Side-chain swaps in a minibinder against the kinase PrkC

The target is the Myxococcales serine/threonine protein kinase PrkC, possibly a single domain of it: MSADTQVLESLAFLYLTFGHSTDGQLSADEMRLLAAKLREWAPESELGDIGELLRRSVGSYKAAKDKLGEARKITASLKGTLDDDQLRRVLSDLEGIAEADGQVIDEEKAFIEQTRASLGIL

The starting design is an 85-residue minibinder: SKKLKKKLKKEFKKDLKKFKKMYKKAKKKVKKNGKKEDKDLLDDIEFFLIAFEESEKNIDDSSEETIEFLIEMMNFLMKFLKKLQ

Backbone model:
């Protein structure tokens, strides 16, 4: 695995939360975009490493009963781990992934705005 | 290219048929004798299988990059299905 597998798992969970359709399924284009975003964060990783990461992250995502609540815990943890430019990248990725399957719904928009304010990276 | 996309679509459909056969076989074995870890792994793989099947329905609308990704992902996941045989 590339350095900092825990950060990649956190990002994958966040990206899954914002990328799924209304029925909780992920389109092939969304899956490819998610994998591409993760490879940008870990360019040394082989596809097999990203594939295993995605498999585990899907498991965590499906098990979470309060997916947005878990996503909030993850963003708080990332504040202690990532610098401001990296956090801006995460938020930009979330916006892009949410927009890819249509309009960003109010809940996702509020999440992104609240996260940006709480992280102090306007 | 149009020639490359046609080749990729054929490969995708062939790989998906093999993937579904391996998934069904692994599911039967894990249902009968499987550990919790193996059942969880199959549930994770099912998440991806649903996406592969949806992509087959709309394969003509998929880009070459998406089809290549799907083929690579299916081949990777088949390694786990083999271990569950």
């Amino acid at each position: 695995m590339s350095a900092d597998t825990q950060v990649l798992e956190s990002l994958a969970f966040l990206y899954l939360t914002f990328g799924h359709s209304t029925d909780g399924q992920l389109s092939a284009d969304e899956m490819r975009l998610l994998a591409a975003k993760l490879r940008e964060w870990a360019p040394e990783s082989e596809l097999g490493d990203i594939g295993e990461l995605l498999r585990r992250s899907v498991g965590s995502y499906k098990a979470a009963k309060d997916k947005l609540g878990e996503a909030r815990k993850i963003t708080a943890s990332l504040k202690g781990t990532l610098d401001d430019d990296q956090l801006r990248r995460v938020l930009s990725d979330l916006e892009g992934i949410a927009e890819a399957d249509g309009q960003v719904i109010d809940e996702e928009k509020a999440f992104i705005e609240q996260t940006r304010a709480s992280l102090g990276i306007l | 290219s149009k020639k490359l996309k046609k080749k990729l679509k054929k490969e995708f459909k062939k790989d998906l048929k093999k993937f579904k056969k391996m998934y069904k076989k692994a599911k039967k074995k894990v249902k009968k004798n499987g550990k919790k870890e193996d059942k969880d792994l199959l549930d994770d793989i099912e998440f991806f299988l649903i996406a592969f099947e949806e992509s087959e329905k709309n394969i003509d609308d998929s880009s070459e990059e998406t089809i290549e990704f799907l083929i690579e992902m299916m081949n990777f996941l088949m390694k786990f299905l083999k271990k569950l045989q």

The site on PrkC is mostly helical. It combines nonpolar residues (Leu16, Leu26, Ala28, Met31, Ala35, Leu47, Leu54, Val58) and glycines (Gly48, Gly51, Gly59) with polar groups that include His20, Asp29, Arg32, Arg55 and Lys62. The binder's helix 2 faces the Gln25–Ser27 loop and the Leu54–Lys62 stretch, while its helix 3 crosses Ala28–Ala35 and Leu47–Glu52.

All structures and effects on binding described here come from computation, not experiment. Each mutant is made from, and compared with, the current lead, meaning the best design so far.

(1) D44Q, in helix 2 of the starting design, is predicted to strengthen binding. Asp44 forms a salt bridge with target Arg55. The longer, neutral Gln44 hydrogen-bonds to that arginine and also reaches target Val58 and Gly59, while binder Asp43 gains a salt bridge to target Lys62. The wider contact plausibly outweighs the lost charge pair. This mutant becomes the current lead.

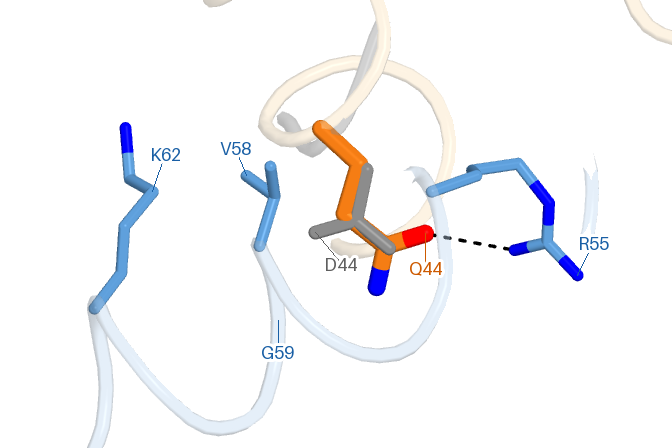
D44Q, with the old side chain in gray, the new in orange, and target Arg55, Val58, Gly59 and Lys62 in blue. The close-ups each come from a single predicted structure, whose polar contacts are dashed; the text follows the consensus of the predictions, so the two can differ.

(2) With L70W, in helix 3, the design is far less likely to bind, by the model. Leu70 rests against target Ala28, whereas the tryptophan mutant cannot be placed reliably on PrkC. An indole ring may be too bulky where the helices approach so closely. Leucine stays.

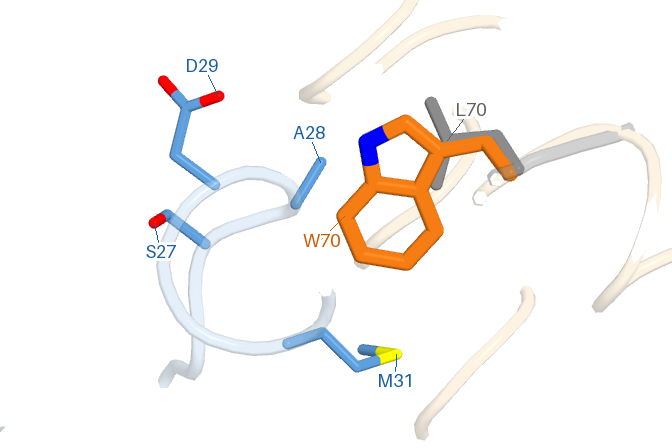
L70W overlaid on the earlier pose, near target Ala28, Asp29 and Met31.

(3) Q44H, in helix 2, is expected to hurt badly. Gln44 hydrogen-bonds to target Arg55 and touches Val58 and Gly59; with histidine, no convincing complex emerges. Histidine can also form hydrogen bonds, but its rigid ring probably cannot reproduce the geometry of the flexible amide side chain.

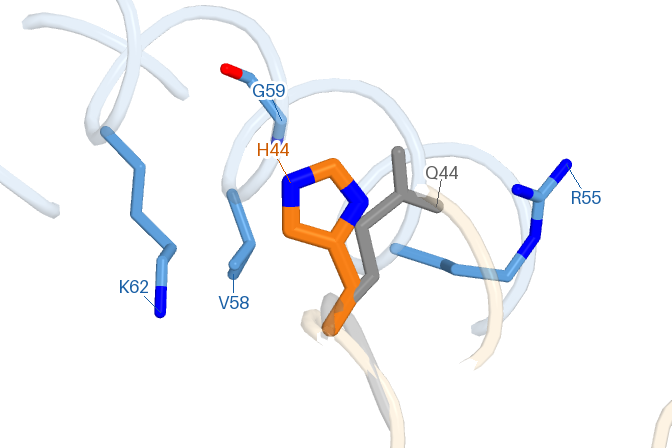
Q44H on the earlier pose, beside target Arg55, Val58 and Gly59.

(4) The helix 3 swap F76K is predicted to weaken binding sharply. Phe76 lies over target Gly48, Gly51 and Glu52, and the mutant's position is uncertain. Glycines leave a helix's backbone exposed, a surface that a flat ring likely covers better than a slender, charged lysine.

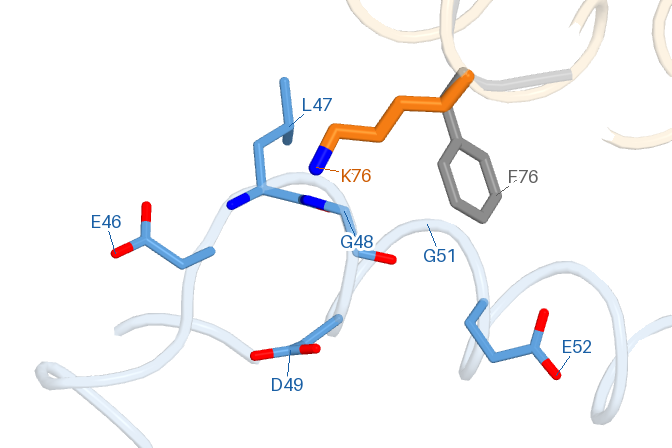
F76K on the earlier pose, facing target Gly48, Gly51 and Glu52.

(5) After F47A, in helix 2, the modelled interaction gets much weaker. In the current lead, Phe47 spans target Leu16, His20, Leu26 and Val58. A methyl group presumably leaves this largely nonpolar patch unfilled, and the mutant has no well-defined binding mode.

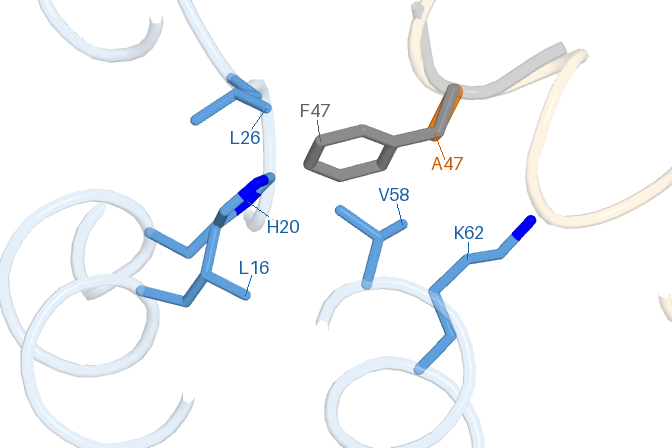
F47A among target Leu16, His20, Leu26 and Val58.

(6) Q44L, in helix 2, is expected to hurt. Leu44 touches target Gly51 and Arg55 but cannot make glutamine's hydrogen bond, and the binder shifts. Its Phe47 leaves target Leu16 and picks up Met31 and Arg55, while its Phe48 meets target Gly51. Binder Leu41 parts from target Arg55, and the salt bridge from Asp43 to target Lys62 breaks. The amide thus seems to help hold helix 2 in register, and Gln44 is kept.

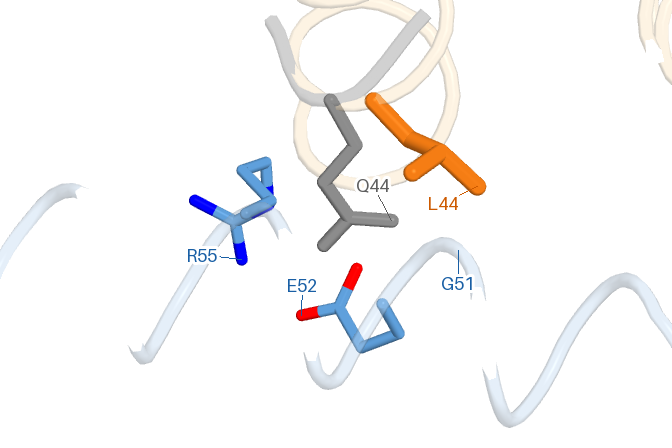
Q44L near target Gly51, Glu52 and Arg55, with the old binder laid onto the new pose.

(7) F69E, in helix 3, makes the design much less likely to bind, by the model. Phe69 sits against target Met31, Arg32 and Ala35. Glutamate could in principle pair with the arginine, but no dependable complex results, suggesting that this spot needs nonpolar cover more than a countercharge.

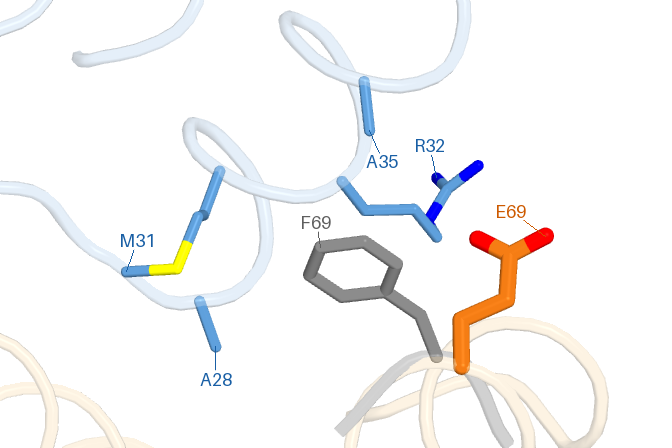
F69E on the earlier pose, against target Met31, Arg32 and Ala35.

(8) D43M and A51G in helix 2, with F69L in helix 3, are predicted to weaken binding greatly. They remove the carboxylate that pairs with target Lys62, a methyl grazing target Leu26 and Met31, and the ring over target Met31, Arg32 and Ala35. Glycine may also loosen the helix. The binding mode becomes unclear, and no swap can be blamed individually.

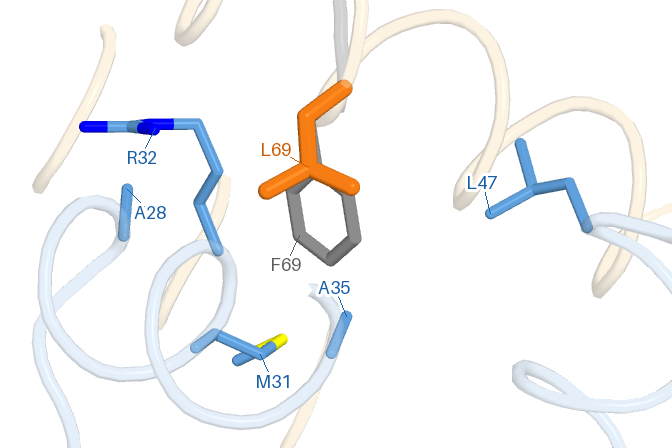
F69L on the earlier pose, with target Met31, Arg32 and Ala35.

(9) F80M, in helix 3, leaves the modelled interaction essentially unchanged. Phenylalanine and methionine both lean on target Arg55, so an aromatic ring appears unnecessary for this contact. The current lead keeps Phe80.

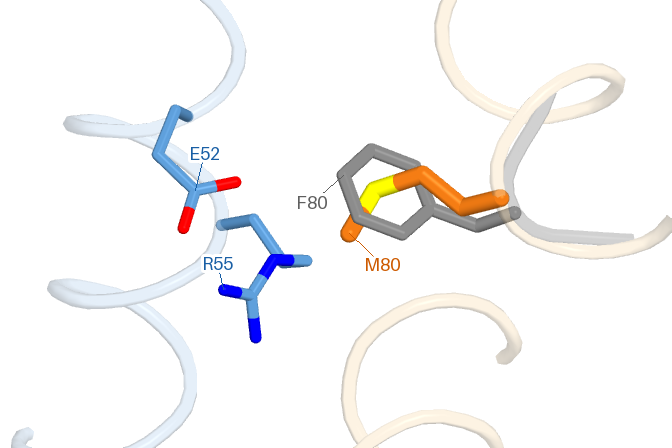
F80M next to target Glu52 and Arg55.

(10) With D43W, in helix 2, the modelled interaction gets weaker. Trp43 lies against target Lys62 and makes a backbone hydrogen bond with it, but the aspartate's salt bridge is gone. Binder Phe47 gains contact with that lysine, and binder Ala51 with target Met31. The added packing apparently does not repay the lost charge pairing.

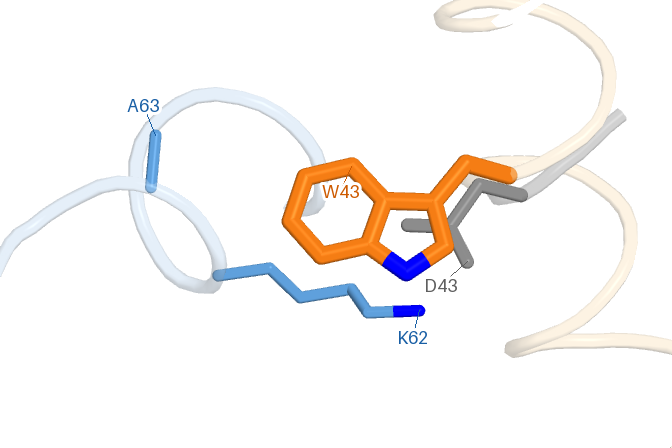
D43W beside target Lys62 and Ala63.

(11) Combining D43F and F47R in helix 2 with E65A in helix 3 is expected to hurt severely. The binder gives up the acids facing target Lys62 and Arg32, and brings a charge to the patch around target Leu16, Leu26 and Val58. No trustworthy placement is found. Added positive charge probably suits this basic site poorly, though the effects cannot be separated.

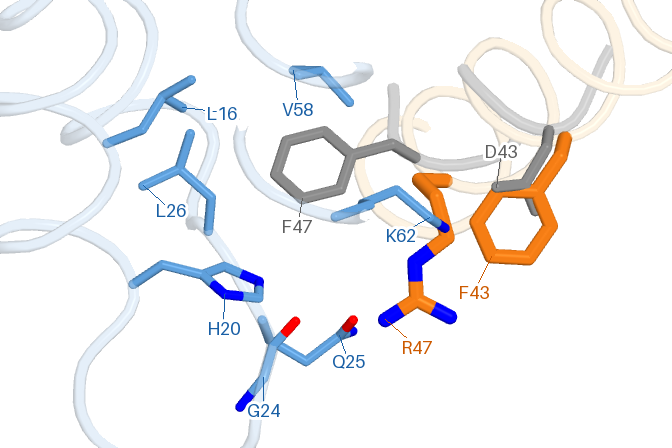
F47R and D43F on the earlier pose, near target His20, Leu26, Val58 and Lys62.

(12) A mutant carrying L41P in helix 2 and E65D and M73G in helix 3 is far less likely to bind, by the model. The original residues touch target Arg55, Arg32 and Gly51, respectively; the new contacts cannot be assigned with confidence. Proline and glycine both tend to destabilize helices, so the fault may lie partly in the binder's own fold.

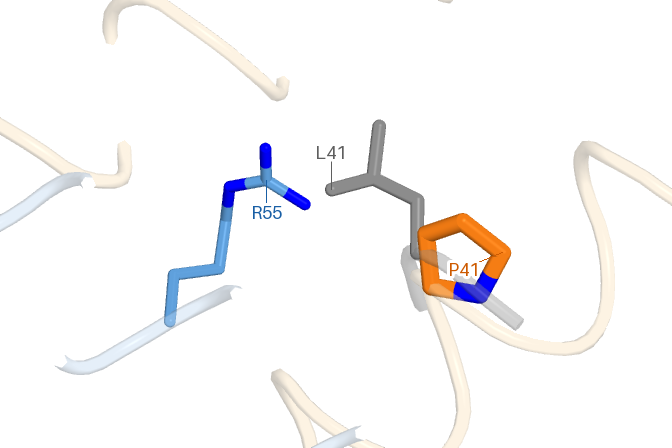
L41P on the earlier pose, by target Arg55.

(13) F47Y, in helix 2, is expected to help. Like phenylalanine, Tyr47 presses against target His20 and Val58, and it adds a hydrogen bond to His20, although contact with target Leu16 and Leu26 fades. Taken with F47A, this suggests that the position rewards a large ring, preferably with a polar tip for the histidine. The mutant is now the current lead.

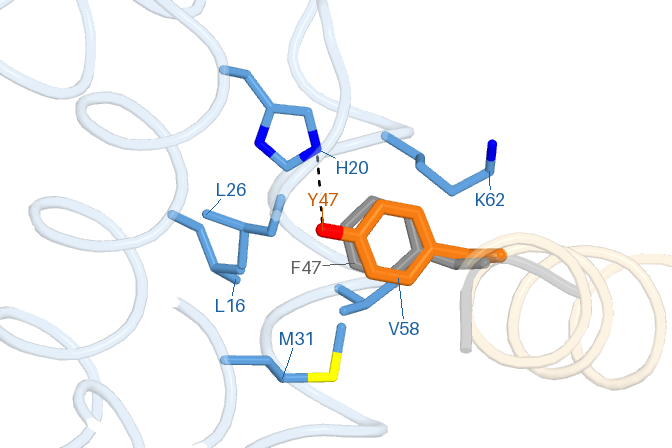
F47Y among target Leu16, His20, Leu26 and Val58.

(14) The helix 2 swap A51F is predicted to strengthen binding. Ala51 only brushes target Gln25, Leu26 and Met31, whereas Phe51 settles onto Leu26, Ala28 and Met31, probably filling spare nonpolar space. Binder Phe48 cedes its contact with that methionine, and binder Asp43 adds a backbone hydrogen bond to target Lys62. The swap is carried forward.

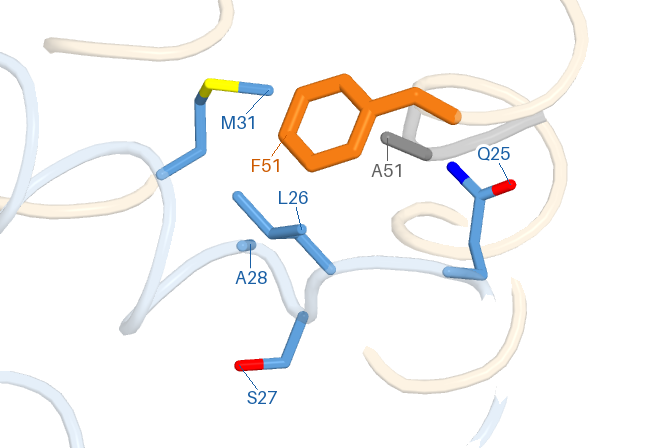
A51F facing target Leu26, Ala28 and Met31.

(15) When F51N in helix 2 accompanies E65S and F69L in helix 3, the modelled interaction gets far weaker. The rings covering target Met31 disappear, as does the salt bridge that Glu65 makes to target Arg32 in the current lead. The complex is left ill-defined, perhaps through loss of nonpolar cover. F69L also features in mutant 8, but is not isolated in either.

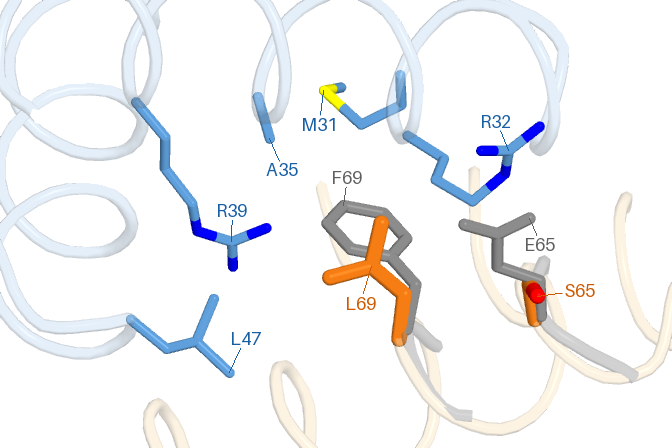
F69L and E65S on the earlier pose, near target Met31, Arg32 and Ala35.

(16) L41I, in helix 2, is predicted to weaken binding greatly. Leu41 lies against target Arg55, which the β-branched Ile41 scarcely reaches. So small a change in contact does not explain so large an effect. The current lead stands.

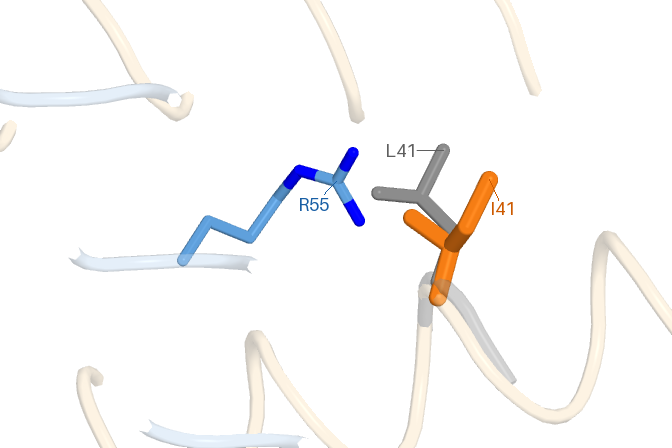
L41I beside target Arg55.

(17) With L41I and I50N in helix 2 and M73L in helix 3, the design is more likely to bind, by the model. The contacts do not show why. Ile41 again only skims target Arg55, Asn50 loses isoleucine's faint touch on target Gln25, and Leu73 just grazes target Gly51 where methionine met both Gly51 and Leu54. Since L41I alone is expected to hurt, its effect seems to depend on one or both companions. All three swaps enter the current lead.

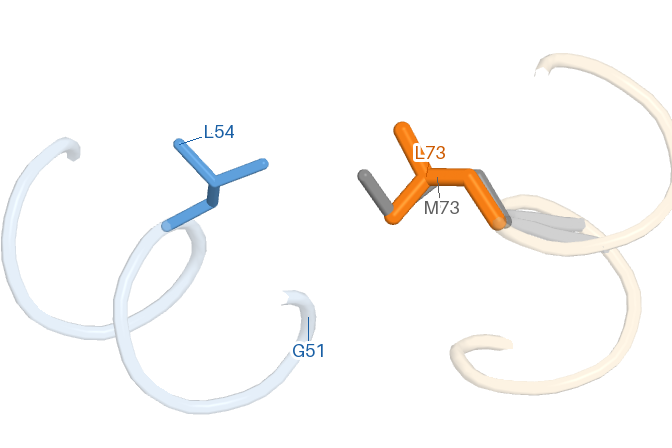
M73L opposite target Gly51 and Leu54.

(18) E65Y, in helix 3, is expected to hurt a great deal. Glu65 lies alongside target Arg32, whereas the tyrosine mutant finds no settled place on PrkC. A bulky, neutral ring presumably complements the arginine less well than a flexible acid does.

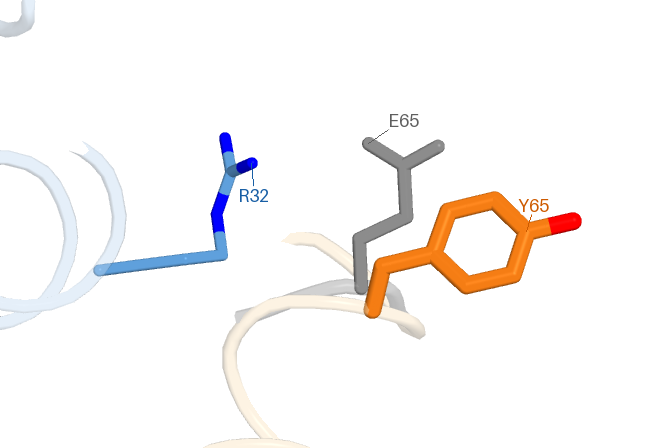
E65Y on the earlier pose, next to target Arg32.

(19) Together, F48Y in helix 2 and E72Y and F76L in helix 3 are predicted to weaken binding sharply. Phe48 nestles against target Leu54, Arg55 and Val58, Glu72 touches target Leu47, and Phe76 covers target Gly48, Gly51 and Glu52. The mutant's arrangement is too uncertain to read. A buried hydroxyl at binder position 48 or the missing ring at 76 could contribute, but neither is tested alone.

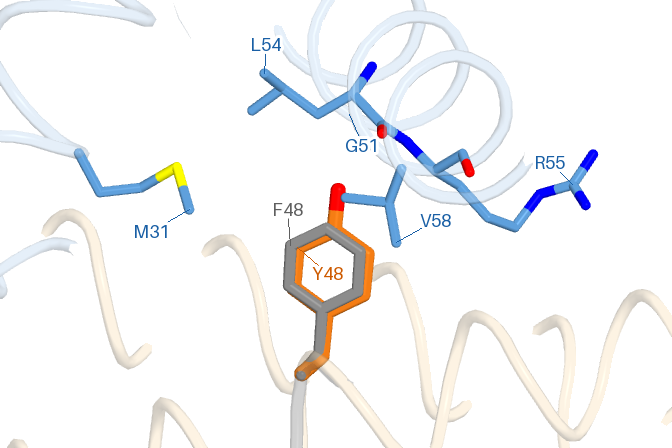
F48Y on the earlier pose, against target Leu54, Arg55 and Val58.

The best design overall is mutant 17, which carries L41I, D44Q, F47Y, I50N, A51F and M73L and is predicted to bind far better than the starting design.

Its sequence is: SKKLKKKLKKEFKKDLKKFKKMYKKAKKKVKKNGKKEDKDILDQIEYFLNFFEESEKNIDDSSEETIEFLIELMNFLMKFLKKLQ

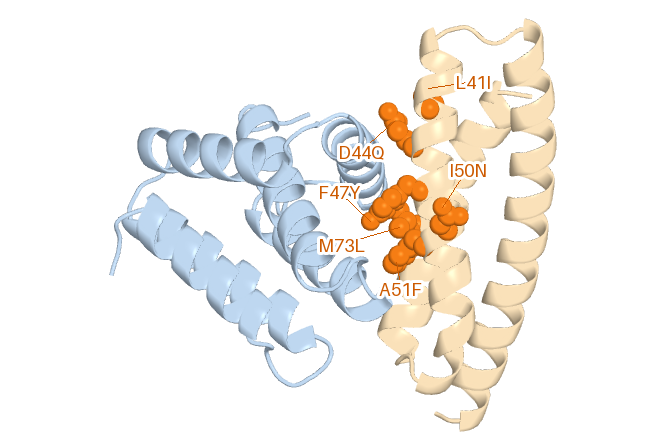
The final complex, with PrkC in pale blue, the binder in pale orange, and side chains that differ from the start as orange spheres.

Against this site, the predictions favor a binder with an aromatic center flanked by matched polar groups. On helix 2, that means tyrosine at 47 to hydrogen-bond with target His20 and phenylalanine at 51 to cover target Ala28 and Met31, alongside the retained Phe48 on target Leu54 and Val58. Glutamine is the best of the residues tried at 44, facing target Arg55, and an acid at 43 suits target Lys62.

On helix 3, they favor phenylalanine at 69 over target Met31 and Ala35, phenylalanine at 76 over the target's glycines, and a leucine-sized residue at 70. Binder Glu65 complements target Arg32, and the unvaried Thr66 hydrogen-bonds to target Asp29 and Arg32. Position 80 accepts either phenylalanine or methionine.

The predictions disfavor charges at binder positions 69 and 76, a small residue at 47, and bulky rings at 43, 65 and 70. Proline and glycine in the helices look risky, though they appear only alongside other swaps. Isoleucine at 41 is favored in the company of Asn50 and Leu73 but not alone, so a swap is best judged in the sequence that will carry it.